# Designing a minibinder for an MPN domain-containing protein

The starting design is a 66-residue minibinder that lays its third strand alongside a strand of its target, an MPN domain-containing protein from Xanthobacteraceae. All structures and binding effects here are computed, not measured, and may be mistaken.

Target: MARKGAGRNGNALSTDSFAVTDPPGLAEASAHYIGHRERLRERFRQAGADALPDYELLELVLFRAVPRADVKPLAKSLIDRFGSFAEVVAAAPGRLREVKGVGDAIVTELKLIGAAVERVTRGKVRERPVLSSWSAVLAHCRAAMAFAEQEQFRILFLDKRNQLILDEVQQRGTVDHTPVYPREVVKRALEVAASAIILVHNHPTTPFSITLDHAQYH

Starting binder: MKLPDENAPITPSSMRALAAETGELYRFEDGTVWRVEGLVYDDDDGSPVILVLRKADLPPLEEDDE

Binder V49, L51, L53 and K55 form backbone hydrogen bonds with target H201, L199, I197 and S195. On one flank, binder I10 rests against target F153 and V180 to P182, with N7 hydrogen-bonded to target R183. On the other, binder V40 and V52 touch target W134.

Each mutant is built on, and compared with, the best design so far. Replacements are always in the binder, and residues numbered above 130 are the target's.

## The paired strand and its flanks

In which direction do P9I and V52W shift predicted affinity?

Result: Sharply downward. Residue 9 trades target Y181 for P179. W52 keeps valine's partners, W134 and I198, and adds S133, V137 and L158, but binder I10 loses Y181. The large ring may crowd the interface, though either replacement could be responsible.

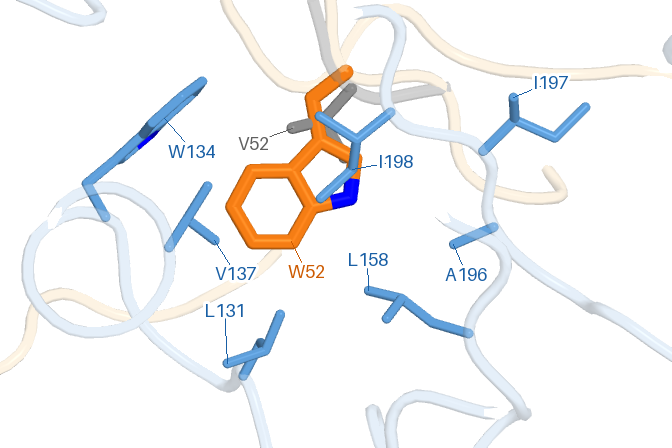
V52W near target W134, V137 and I198, with the old side chain gray, the new one orange and target residues blue. Here and below, any dashes link polar atoms that lie close in one sampled model; only those that persist from model to model count as bonds in the text.

What happens to predicted affinity when I10V and L39S are introduced?

Result: It holds about steady, and neither is kept. V10 loses target Y181 but retains F153, V180, P182 and the backbone bond, so a smaller hydrophobe seems adequate. Residue 39 only grazes the target in either form.

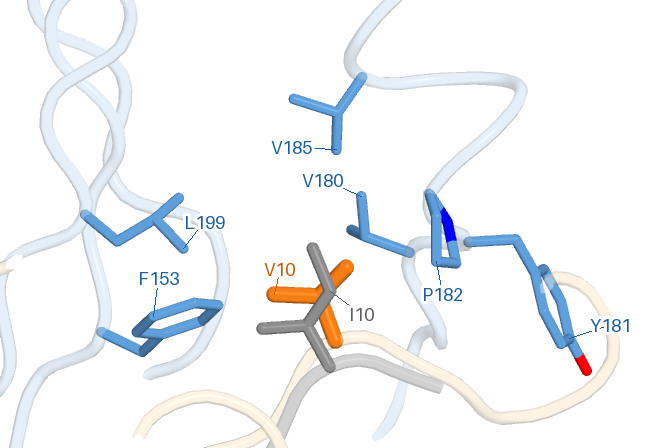
I10V among target F153, V180, Y181 and P182.

Up, down or flat: modelled binding after G38E and R54K?

Result: Down. Glycine made little contact, whereas E38 leans on target W134 and hydrogen-bonds to H214. K54, however, loses arginine's hydrogen bonds to N162 and S195. Lysine's single amine may be a poor substitute for the branched guanidinium group.

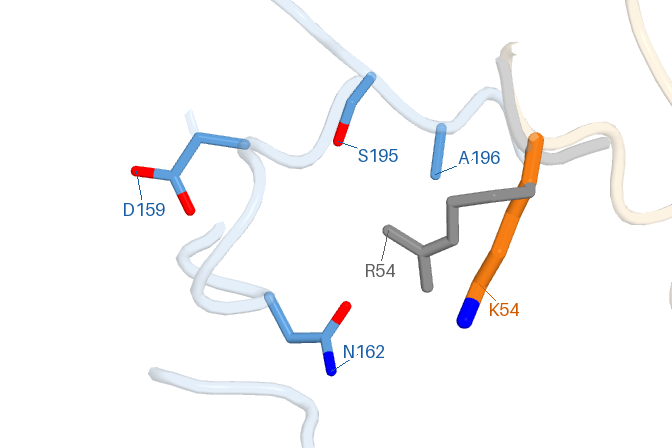
R54K beside target N162, S195 and A196.

Are N7D and K55R favourable or unfavourable for predicted binding?

Result: Favourable, and both are carried forward. D7 turns a hydrogen bond with target R183 into a salt bridge, while R55 keeps lysine's contacts with S195. The new charge pair is the likelier cause, although it is not tested alone.

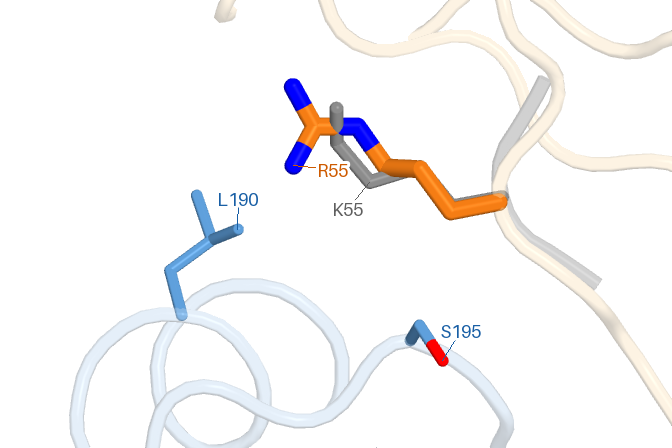
K55R near target L190 and S195.

## Around target R183 and H201

Is any binding benefit expected from E6V and I10N?

Result: None; the pair is a predicted liability. V6 touches target P182 but gives up the salt bridge E6 makes with R183 in the best design so far. N10 loses its hydrophobic contacts and backbone bond, and the binder shifts position. A polar amide probably suits this greasy patch poorly.

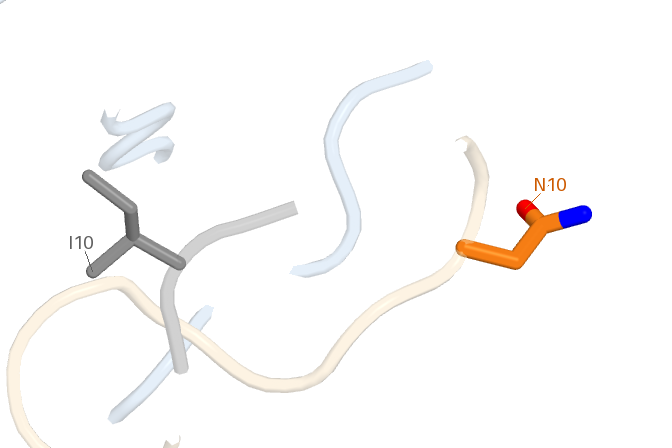
I10N, with the old binder laid onto the new pose and no target residue near enough to draw.

Which way do E6L and R54E move predicted affinity?

Result: Steeply downward. L6 lies against target P182 and R183 but cannot form a salt bridge. E54 loses the hydrogen bond to N162 and hardly reaches A196. Its negative charge may also be unwelcome near target D159.

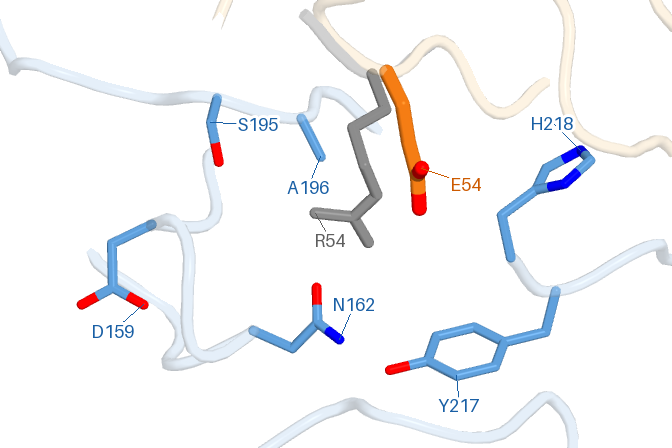
R54E near target D159, N162, S195 and A196.

How does modelled affinity respond to F28A and S47Y?

Result: It falls. Y47 reaches target H203, where serine had little contact. A28 keeps V186 but loses P182, and binder T32 and W34 lose L190 and V186. The phenyl ring may support this whole hydrophobic cluster.

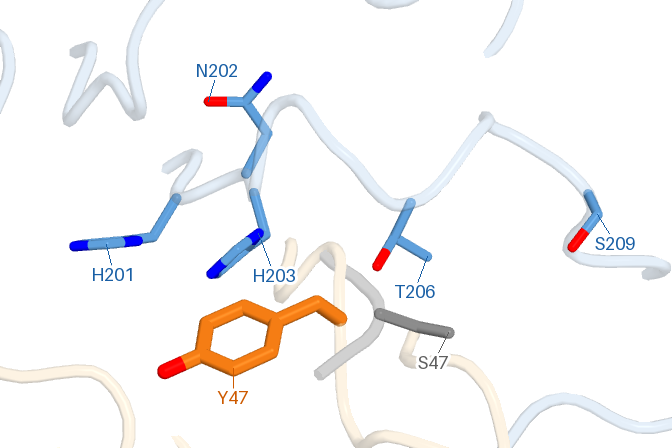
S47Y near target H203, T206 and S209.

Does predicted binding go up, down or stay flat with M15R and P48L?

Result: Far down. Methionine lay against target L199 and H201, whereas charged R15 finds no stable partner. L48 loses proline's contacts with N202 and I210. Both replacements remove packing, so the blame cannot be divided.

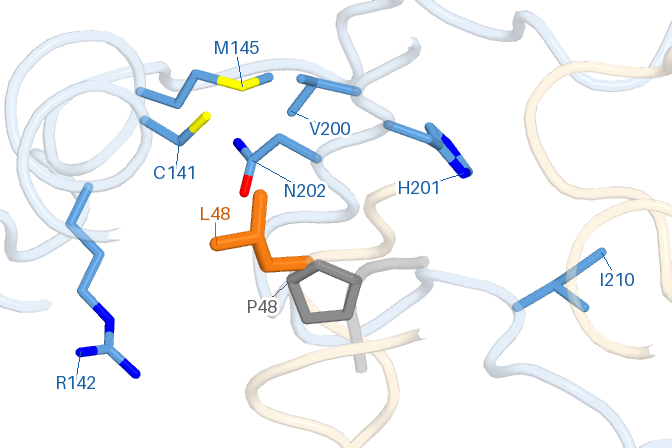
P48L near target V200, H201, N202 and I210.

## The W134 side

Do the predictions count G38D and P48A as favourable or unfavourable?

Result: Neither; the mutant looks neutral and is set aside. D38 gains packing and a hydrogen bond with target W134. A48 keeps N202 and exchanges I210 for F208. Alanine may fit here more easily than leucine, unless D38 is masking a cost.

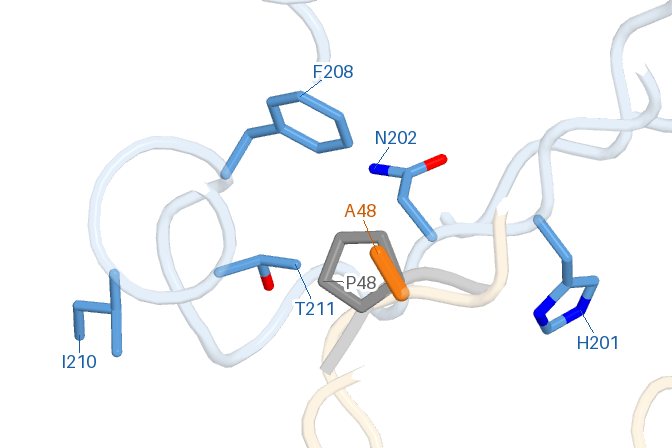
P48A beside target N202, F208 and I210.

Any binding benefit from T22K and V40L in the model?

Result: Yes, a predicted benefit, and this becomes the best design so far. K22 rests on target H218, where threonine had no lasting contact. L40 keeps W134 and I210 and trades L212 for L138 and H214. Leucine's longer reach plausibly fills this hydrophobic site better, though K22 may contribute.

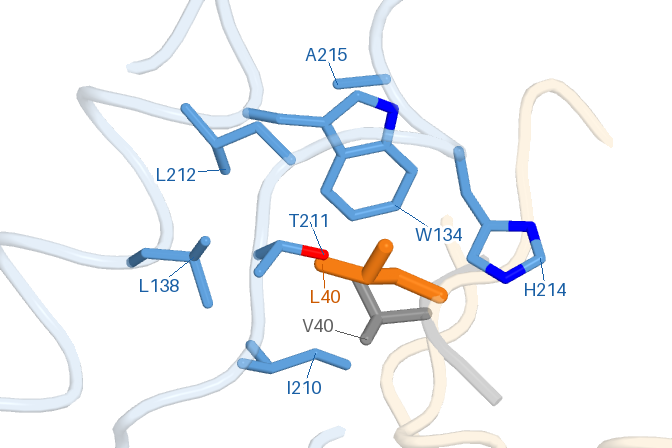
V40L among target W134, L138, I210 and H214.

In which direction do I50W and V52N push expected affinity?

Result: Strongly downward. W50 adds target V137 and I198 to isoleucine's W134 and V200, but binder L40 loses W134. N52 keeps valine's partners while placing a polar group against them. Crowding and the cost of burying an amide are both plausible.

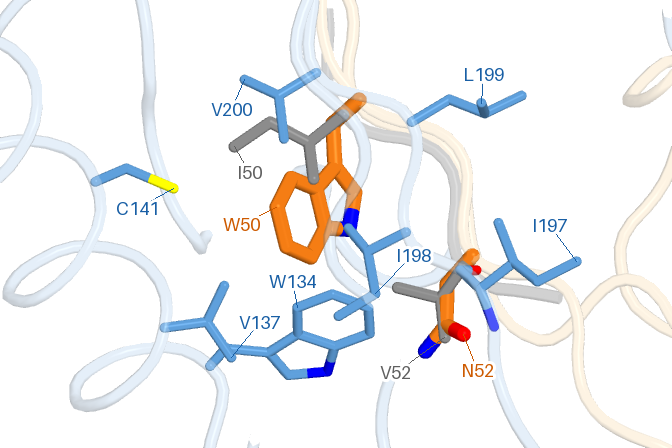
I50W and V52N near target W134, V137, I198 and V200.

## Strand side chains and outlying loops

What becomes of predicted affinity with K22S and L51I?

Result: It drops. S22 swaps the contact with target H218 for a hydrogen bond to Q216. I51 keeps its backbone bond to L199 but loses the side-chain packing, perhaps because isoleucine branches closer to the backbone.

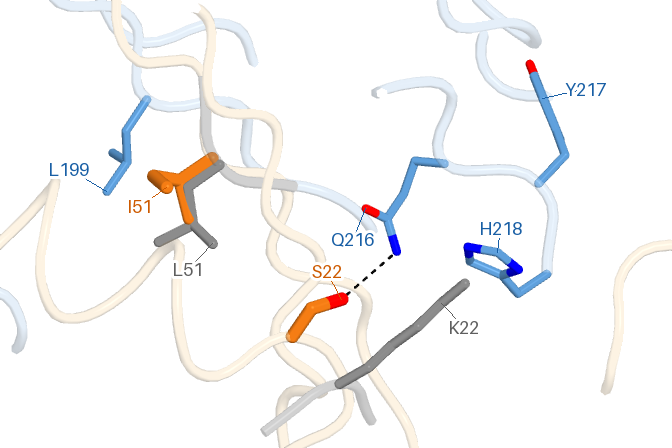
L51I and K22S with target L199, Q216 and H218.

Up, down or flat: computed binding after E6D and L58I?

Result: Down by a wide margin. D6 still touches target R183 and adds a hydrogen bond through its own backbone. Residue 58 only brushes S195 before and after. Binder L40 loses H214, but the contacts do not explain so large a drop.

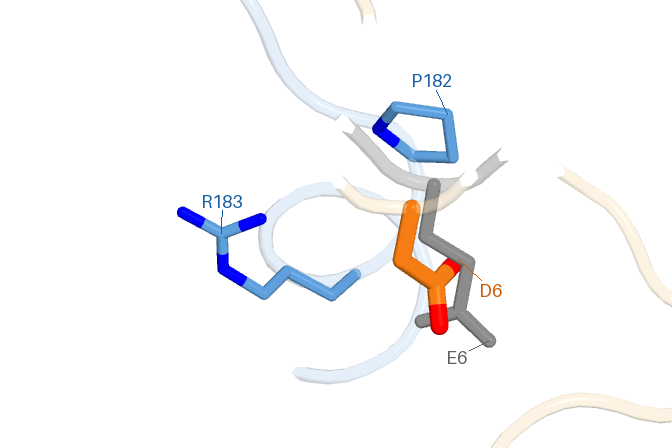
E6D beside target P182 and R183.

Are L51V and L61E expected to help or hinder binding?

Result: They are predicted to hinder it. Like isoleucine, V51 keeps the backbone bond but loses packing on target L199, again suggesting that leucine's shape matters. E61 loses leucine's contact with K160 and forms no stable salt bridge in return.

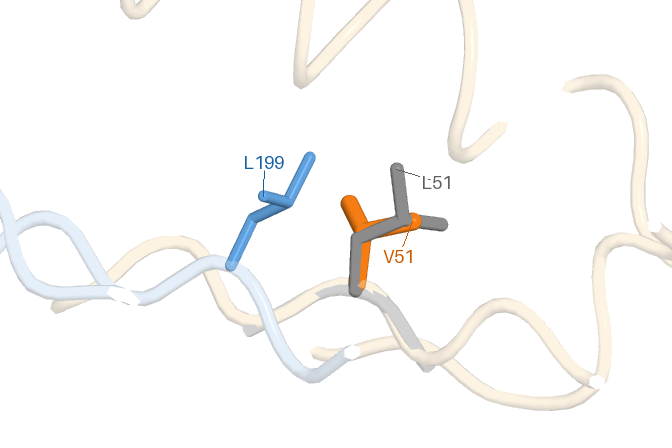
L51V opposite target L199.

Is there a predicted gain from L40V and L51F?

Result: No, a large predicted loss. Restoring V40 gives up target L138 and H214. F51 retains both kinds of contact with L199, yet binder S47 and P48 lose their hold on H203, N202 and F208. The ring may disturb the strand's seating, but the reversion could share the blame.

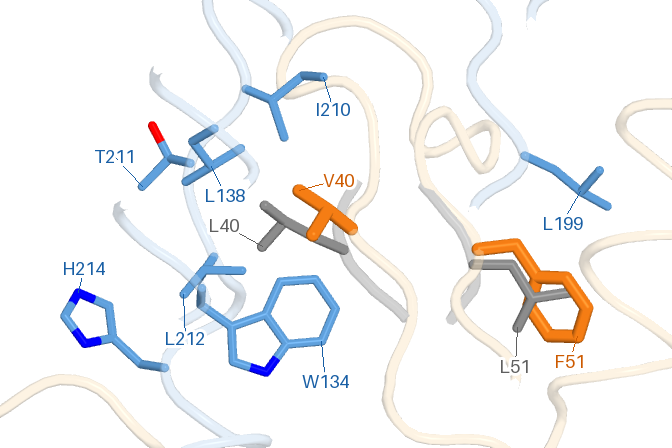
L40V and L51F with target W134, L138, L199 and H214.

Which way do A8Y and V49S shift modelled affinity?

Result: Markedly downward. Y8, like alanine, only skims the target, and S49 keeps the backbone bond to H201. These contacts explain little. Serine favours strands less than valine, which might loosen the pairing; binder I50 does lose W134.

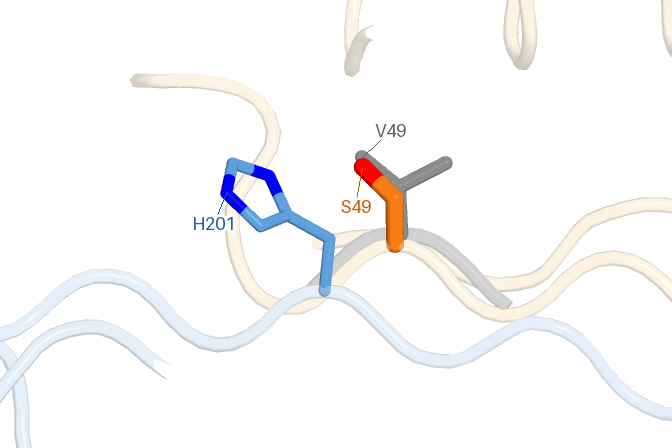
V49S opposite target H201.

What happens to expected affinity when L53Q and L61R are introduced?

Result: It falls sharply. Q53 loses the backbone bond to target I197, and R61 loses the contact with K160, whose charge it shares. Disrupting the middle of the paired strand seems the more serious change.

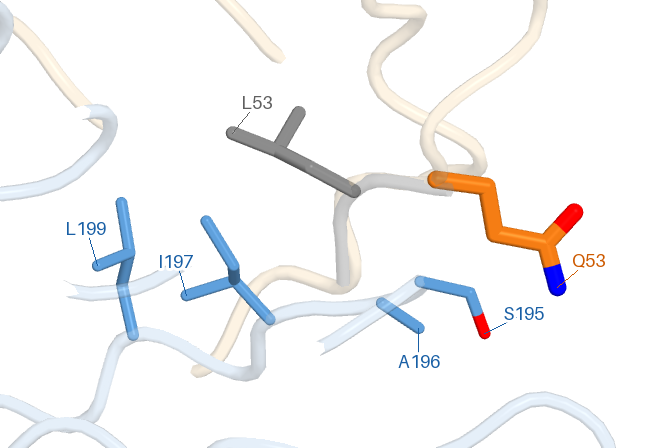
L53Q near target S195, A196, I197 and L199.

## What this target wants

The best design overall carries N7D, K55R, T22K and V40L. It is predicted to bind far better than the start, with a confidently modelled interface.

Final binder: MKLPDEDAPITPSSMRALAAEKGELYRFEDGTVWRVEGLLYDDDDGSPVILVLRRADLPPLEEDDE

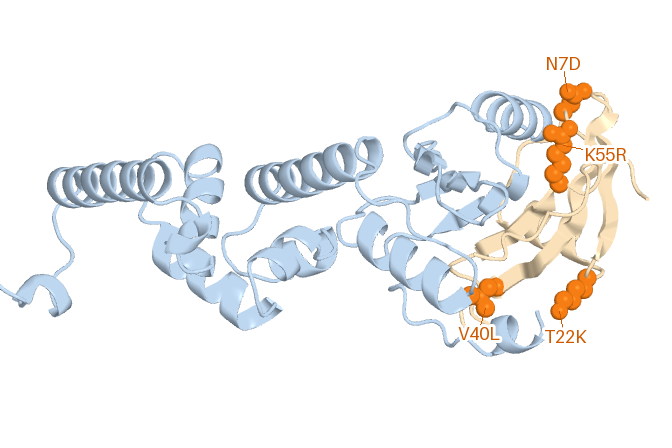
The final complex, with the target pale blue, the binder pale orange and side chains that differ from the start as orange spheres.

The predictions favour an intact binder strand from residue 49 to 55, paired with target S195 to H201. Its best side chains so far are medium-sized hydrophobes: V49, I50, L51, V52 and L53. Every mutant with an aromatic or polar residue in that run fares much worse, and those with isoleucine or valine at 51 also decline.

Around the strand, the predictions favour leucine at 40 against target W134 and L138, isoleucine or valine at 10 against F153 and P182, and hydrophobic packing from M15, F28 and W34. Position 48 appears to accept proline or alanine. Among polar contacts, they favour D7 with E6 beside target R183, and arginine at 54 for N162. K22 and R55 are retained, with their individual value unresolved.

Because replacements come in pairs, these preferences are inferences. They argue against putting polar groups on the hydrophobic patches, giving up the charge pairing with R183, or adding bulk merely to touch more of the target.